# A nanobody against a MoaD/ThiS family protein

The target is a MoaD/ThiS family protein from Euryarchaeota.

Target sequence: MVKVKLFANFREIAGKKEIEIDAKDTEELLEKLAKIYPEFKKLYDYAILMVNGNIAKSNVKLKKDDTVAIFPPLSGG

Starting nanobody, numbered sequentially along the chain: QVQLVESGGGSVQAGGSLRLSCAASGSVSRINLMGWFRQAPGKEREGVAALLRLSGDTYYANSVKGRFTVSLDNAKNTVYLQMNSLKPEDTALYYCAAVVPTRGGSPYRNLDVYWGQGTQVTVSA

All structures and outcomes here are computed, so each verdict reflects a prediction about the interface rather than a laboratory measurement.

## p.Val99Thr

With p.Val99Thr in CDR3, predicted affinity is lower than for the starting design, which remains our reference, the best design so far. Val99 lies against Ile48 on a target strand, and threonine keeps that contact. The two side chains have nearly the same shape, so the likely cost is chemical: a hydroxyl replaces a methyl beside a hydrocarbon that cannot hydrogen bond to it.

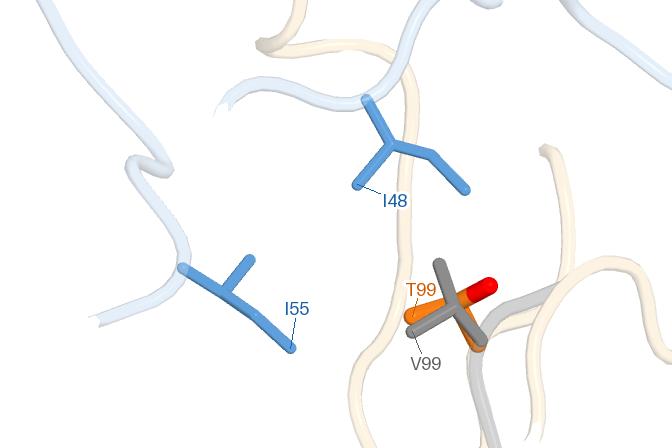
The p.Val99Thr site with target Ile48 and Ile55, showing the old side chain in gray, the new one in orange and target residues in blue. The close-ups each come from a single predicted structure, whose polar contacts are dashed; the text counts only contacts that most of the models share.

## p.Val113Thr

The same exchange later in CDR3, p.Val113Thr, ranks about level with the reference and is not kept. Val113 rests on the target's Ile55, whereas threonine only grazes it. This loop contact apparently tolerates some loosening and polarity.

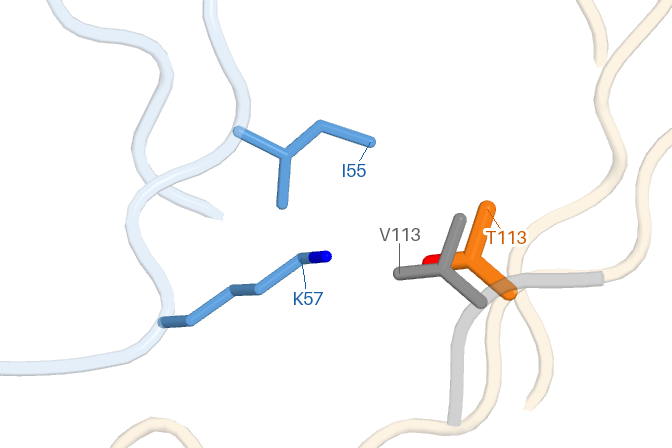
The p.Val113Thr site with target Ile55 and Lys57.

## p.Asn32Phe

In CDR1, p.Asn32Phe is predicted to bind worse. Asn32 sits against the target's Ile48, Pro73 and Leu74 and hydrogen bonds to the backbone of Pro72. Phenylalanine keeps the packing but cannot make that bond, and the binder's Leu54 also loses touch with Leu74. Despite the hydrophobic surroundings, a small polar group that engages the backbone seems more useful here than a ring.

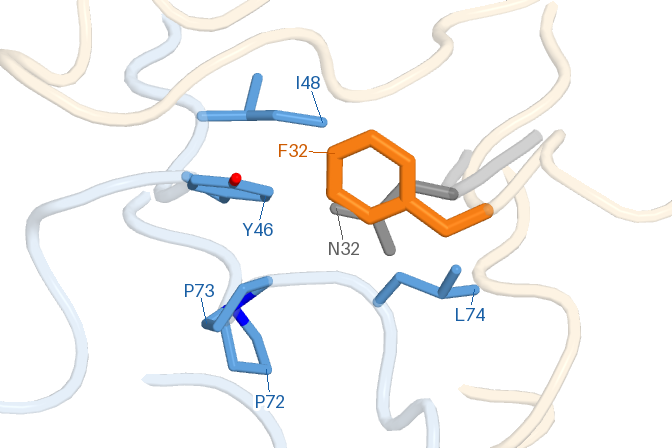
The p.Asn32Phe site with target Ile48, Pro72, Pro73 and Leu74.

## p.Tyr59Val

Computed binding goes down with p.Tyr59Val in CDR2. Tyr59 covers a hydrophobic patch formed by the target's Phe7, Met50, Ala69 and Phe71. The valine variant cannot be placed reliably on the target, so its contacts are unknown, but so short a side chain probably fails to span the patch.

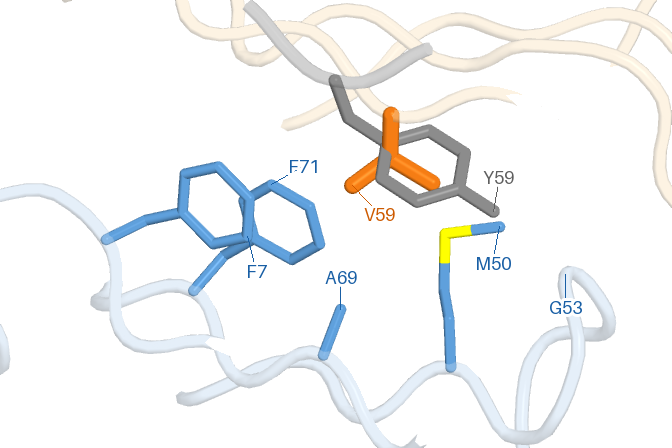
The p.Tyr59Val site with target Phe7, Met50, Ala69 and Phe71.

## p.Gly104Asp

The CDR3 mutation p.Gly104Asp leaves predicted affinity essentially unchanged, and the reference stands. Gly104 only brushes the target's Tyr46, and aspartate finds no consistent partner. The binder's Pro107 loses its contact with target Tyr44, at no evident cost.

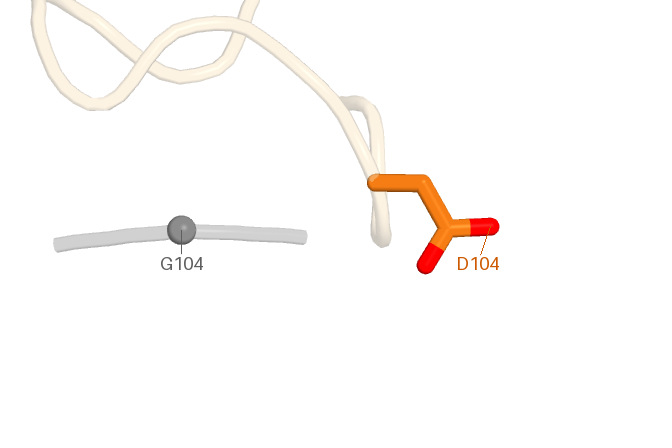
The p.Gly104Asp site, with the old binder overlaid on the new pose and no target residue near enough to draw.

## p.Leu111Ile

The variant carrying p.Leu111Ile in CDR3 ranks better and becomes the reference. Leu111 touches the target's Tyr46 and Ile48 and makes a backbone hydrogen bond to Lys57; isoleucine retains only the Ile48 contact. Elsewhere, binder Leu33 comes away from Ile48, binder Pro107 leaves target Leu30, and binder Lys65 approaches the like-charged target Lys5.

These contacts do not explain the gain. Branching nearer the backbone may suit the loop's conformation, but that is conjecture.

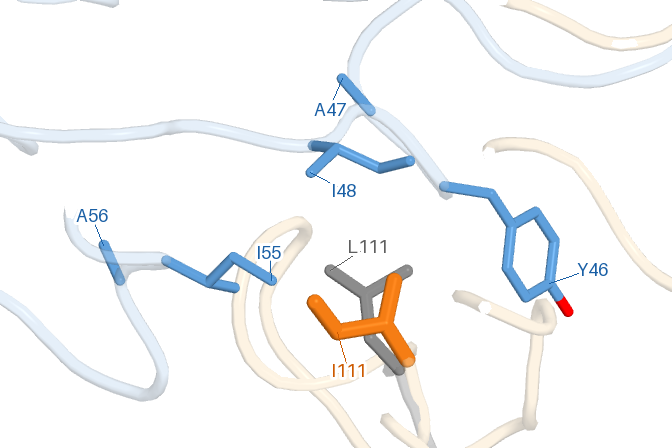
The p.Leu111Ile site with target Tyr46, Ala47, Ile48, Ile55 and Ala56.

## p.Tyr59Trp

Predicted affinity is higher with p.Tyr59Trp, which is carried forward alongside Ile111. Like tyrosine, tryptophan lies across the target's Phe7, Met50 and Phe71, but it reaches Gly53 in place of Ala69. Binder Leu33 regains Ile48, and binder Asn110 now meets target Asp45. Taken with the valine result, this suggests that the patch rewards a broad aromatic face.

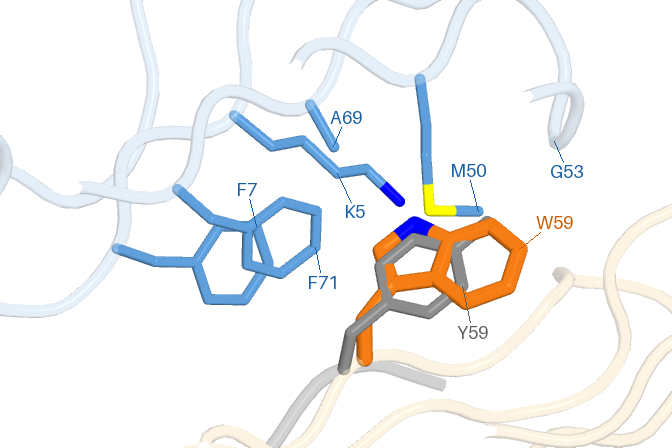
The p.Tyr59Trp site with target Phe7, Met50, Gly53, Ala69 and Phe71.

## p.Pro107Arg

With p.Pro107Arg in CDR3, computed binding goes up, and this variant takes over as the reference. Proline touches only the target's Tyr44 at this stage. Arginine keeps that contact, extends to Leu30 and forms a salt bridge with Glu27, all in target helices, while binder Asn110 stops resting against Asp45. Arginine plausibly suits this mixed surface because its aliphatic stem can lie along nonpolar groups while its charged tip reaches the carboxylate.

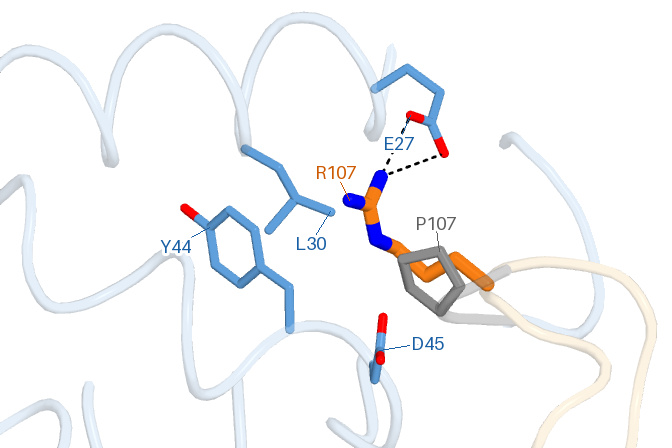
The p.Pro107Arg site with target Glu27, Leu30, Tyr44 and Asp45.

## p.Leu33Met

The CDR1 variant p.Leu33Met ranks worse and is dropped. Leucine and methionine both contact Ile48 and Phe71 on the target's strands, so the partners alone do not account for the difference. The unbranched, more flexible methionine may fill the space less snugly.

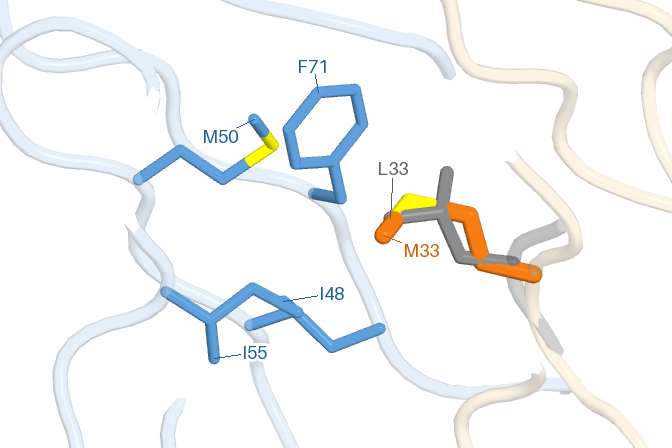
The p.Leu33Met site with target Ile48, Met50, Ile55 and Phe71.

## p.Val113Trp

Predicted affinity is much lower with p.Val113Trp. Tryptophan still meets the target's Ile55, as valine does, but other contacts shift: binder Asn32 loses Ile48, while binder Pro101 and Asn110 pick up Leu74 and Asp45, respectively. Since the similarly sized threonine is tolerated here, bulk is the likely problem, with the indole nudging the binder out of its preferred seating.

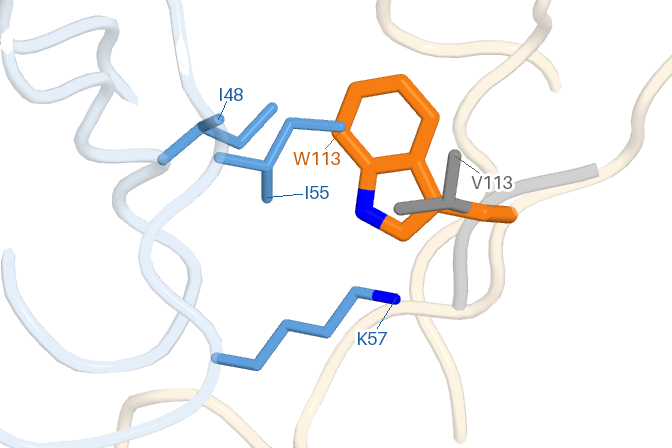
The p.Val113Trp site with target Ile48, Ile55 and Lys57.

## p.Asn32Asp

The variant with p.Asn32Asp is predicted to bind worse than the reference. Asn32 here touches the target's Ile48 and Leu74 and bonds to the Pro72 backbone, whereas aspartate keeps only Leu74. Proline's backbone offers just a carbonyl acceptor, to which an amide can donate a hydrogen bond and a carboxylate cannot. Phenylalanine also forfeits this bond, so both results point to the value of the donor.

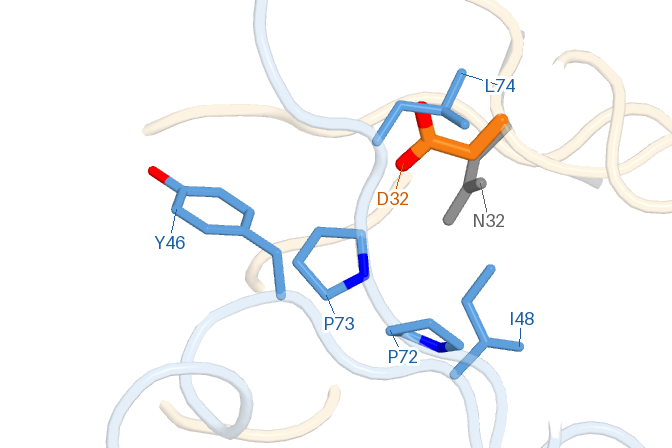
The p.Asn32Asp site with target Ile48, Pro72, Pro73 and Leu74.

## p.Thr102Ile

In CDR3, p.Thr102Ile ranks better and joins Trp59, Arg107 and Ile111 in the reference. Neither threonine nor isoleucine does more than skim the target's Tyr46. The changes lie further along the loop: binder Arg107 now also leans against Glu27, and binder Asn110 moves its hydrogen bond from the backbone of target Asp45 to the side chain. Any benefit is therefore probably indirect, through the way CDR3 settles.

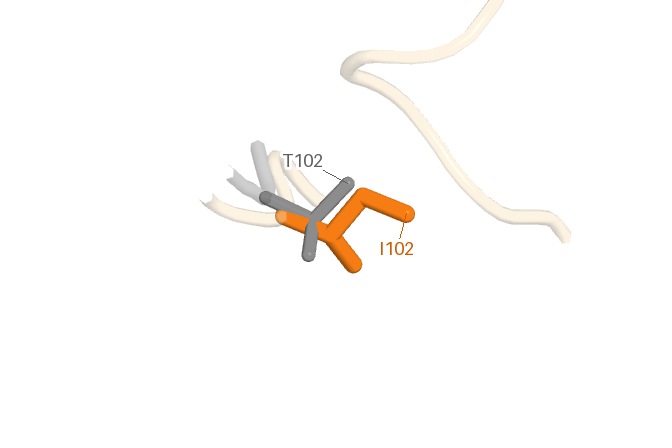
The p.Thr102Ile site, where no target residue is close enough to be shown.

## p.Leu33Phe

Computed binding goes down sharply with p.Leu33Phe. The ring keeps leucine's contacts with the target's Ile48 and Phe71 and adds Met50. However, binder Arg107 no longer leans against Glu27, and binder Asn110 returns to the Asp45 backbone, undoing the changes that accompany Ile102. The ring may be too large for this space, and since methionine also does worse, leucine's particular shape seems to matter more than an extra hydrophobic partner.

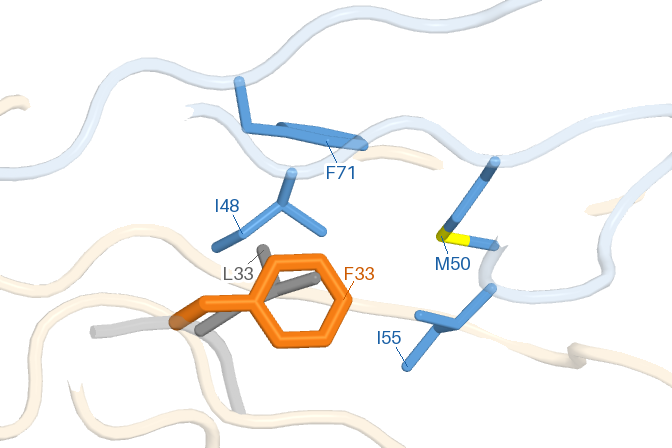
The p.Leu33Phe site with target Ile48, Met50, Ile55 and Phe71.

## p.Tyr108Thr

Predicted affinity is lower for p.Tyr108Thr in CDR3. In the reference, Tyr108 both touches and hydrogen bonds to the target's Thr26 and Glu27, and lies along the loop from Ala56 to Asn59. Threonine reaches only Ser58.

The neighboring binder Arg107 also loses Leu30 and Glu27, salt bridge included. New hydrogen bonds from binder Arg109 to the backbone of target Tyr44 and Ala47, and a contact between binder Asn32 and Pro73, do not compensate. The tyrosine appears both to grip the target and to position its neighbor.

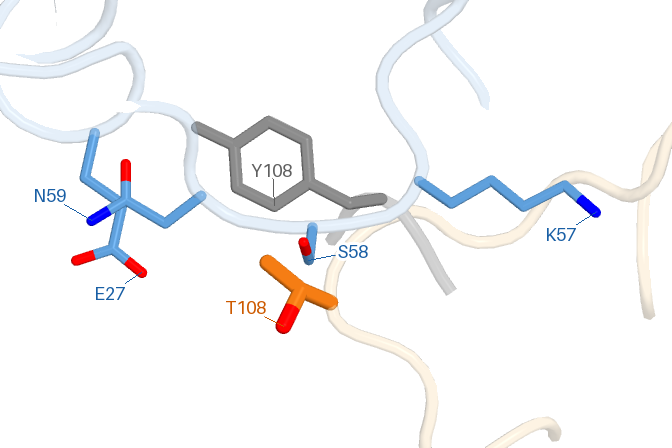
The p.Tyr108Thr site with target Glu27, Lys57, Ser58 and Asn59, with the old binder overlaid on the new pose.

## p.Asp112Glu

With p.Asp112Glu in CDR3, computed binding holds steady, and aspartate stays in the reference. Either acid makes only glancing contact with the target's Lys57. The charges are complementary, but the extra methylene does not bring about a salt bridge.

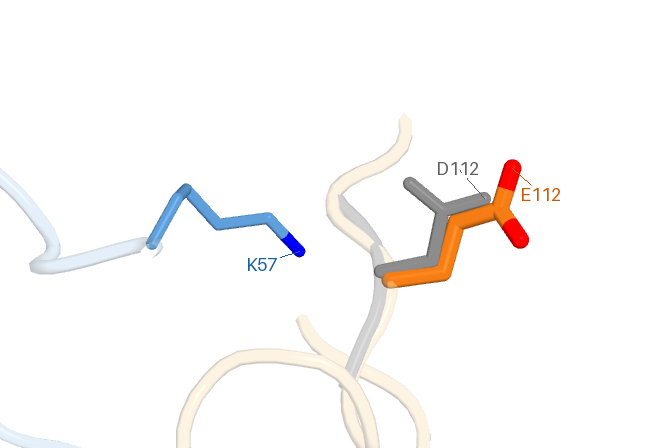
The p.Asp112Glu site with target Lys57.

## p.Tyr108Glu

The p.Tyr108Glu variant ranks worse. Glutamate touches the target's Ser58 and Asn59 and bonds to the Asn59 backbone, but it gives up tyrosine's hydrogen bonds to Thr26 and Glu27 and puts a negative charge near Glu27. Binder Arg107 again loses Glu27 and Leu30, although binder Arg109 and Val113 gain contact with target Lys57. Repulsion may contribute, but neutral threonine causes the same losses at Arg107, so the missing aromatic side chain is the likelier common cause.

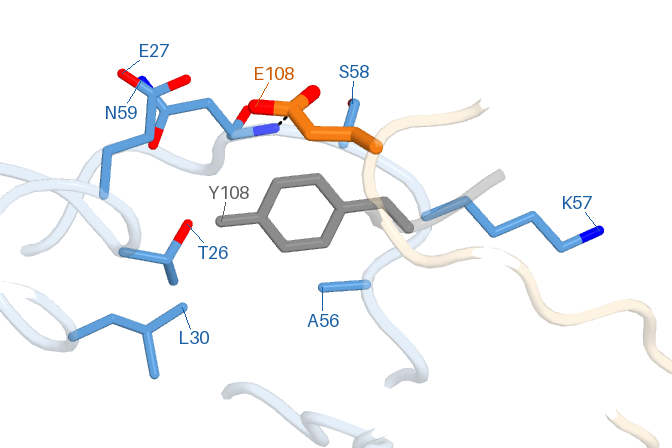
The p.Tyr108Glu site with target Thr26, Glu27, Leu30 and Ala56 through Asn59.

## p.Arg30Met

Predicted affinity is about the same with p.Arg30Met in CDR1, and the mutation is not adopted. The binder's Arg30 sits at the rim, just within reach of the target's Leu74, and methionine comes no nearer to a firm contact. The positive charge seems to matter little here.

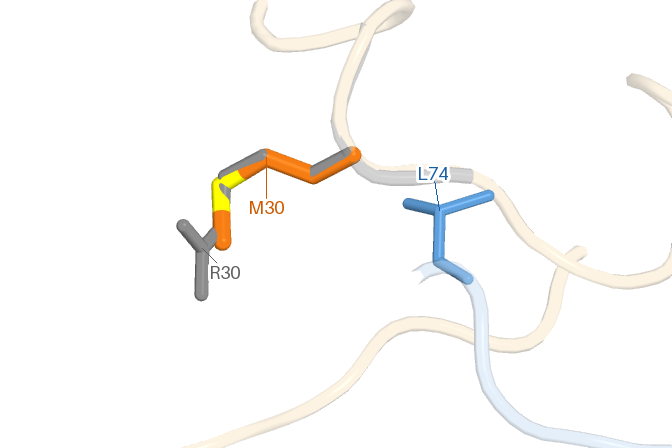
The p.Arg30Met site with target Leu74.

## p.Arg107Pro

Restoring the starting residue with p.Arg107Pro gives a variant predicted to bind worse, so arginine stays. Arg107 lies against the target's Glu27 and Leu30 and forms the salt bridge, whereas proline merely brushes Tyr44 and Ala47. Binder Tyr108 also loses its hold on the Glu27 side chain and bonds to that residue's backbone instead. Arginine's advantage thus persists with Ile102 present, and positions 107 and 108 appear to support each other.

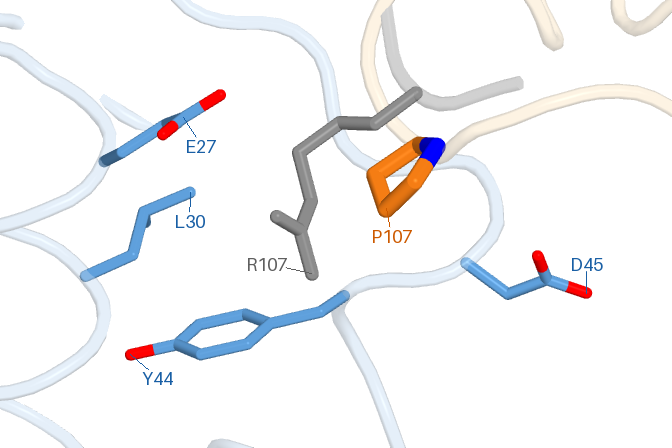
The p.Arg107Pro site with target Glu27, Leu30, Tyr44 and Asp45.

## p.Asp57Gln

In CDR2, p.Asp57Gln ranks far worse. The binder's Asp57 touches target Ala8, hydrogen bonds to its backbone and forms a salt bridge with Arg11. Glutamine keeps the hydrogen bond and lies against Arg11, but has no charge to pair with it.

Binder Asn32, Leu33 and Val99 all lose the target's Ile48. Binder Leu52 gains Phe7, and binder Arg107 and Asn110 bond to the backbone of Asp45 and Tyr46, respectively, without rescuing the variant. The short acid probably anchors the whole pose, though this mutation changes both charge and length.

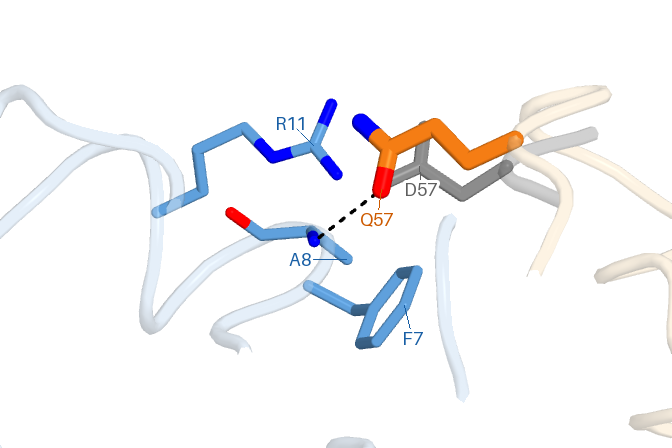
The p.Asp57Gln site with target Phe7, Ala8 and Arg11.

## The final design

The best design of the run carries p.Tyr59Trp, p.Thr102Ile, p.Pro107Arg and p.Leu111Ile. It ranks far better than the starting nanobody, and its interface is predicted with confidence.

Final sequence: QVQLVESGGGSVQAGGSLRLSCAASGSVSRINLMGWFRQAPGKEREGVAALLRLSGDTWYANSVKGRFTVSLDNAKNTVYLQMNSLKPEDTALYYCAAVVPIRGGSRYRNIDVYWGQGTQVTVSA

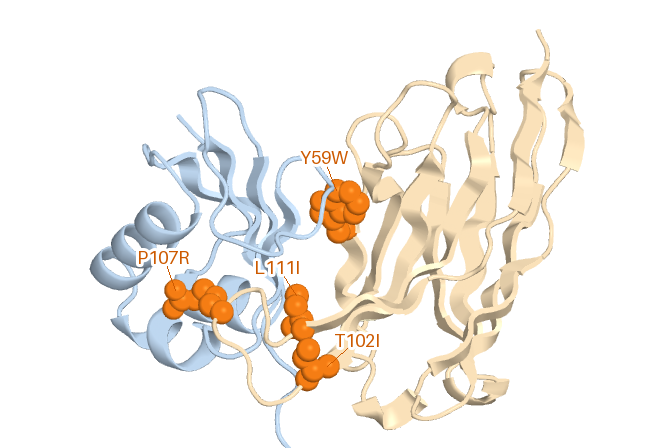
The whole final complex, with the target in pale blue, the binder in pale orange and the side chains that differ from the start as orange spheres.

## What this target wants from a binder

The predictions favor closely fitted nonpolar side chains over the target's Phe7, Ile48, Met50 and Phe71. Binder position 59 does best with a broad aromatic, tryptophan over tyrosine over valine. Around Ile48, the preferred residues are leucine at 33, valine at 99 and isoleucine at 111, while 113 calls for something small beside Ile55. Binder Phe37, Gly47, Leu52, Leu54, Pro101 and Asn110 also contact the target, but are not varied.

Around this core, the predictions favor specific polar partners: binder Asp57 for target Arg11, the amide of Asn32 for the Pro72 backbone, and Arg107 with Tyr108 for Glu27 and its surroundings. Isoleucine at 102 is favored too, probably for its effect on CDR3. The changes tried at binder positions 30, 104 and 112 make little difference.

The changes to avoid, on these predictions, are large rings at 33 or 113 and glutamine in place of Asp57, which carry the heaviest penalties. Adding a hydroxyl at 99, removing the donor at 32, and giving up the aromatic at 59 or 108 or the arginine at 107 are also disfavored.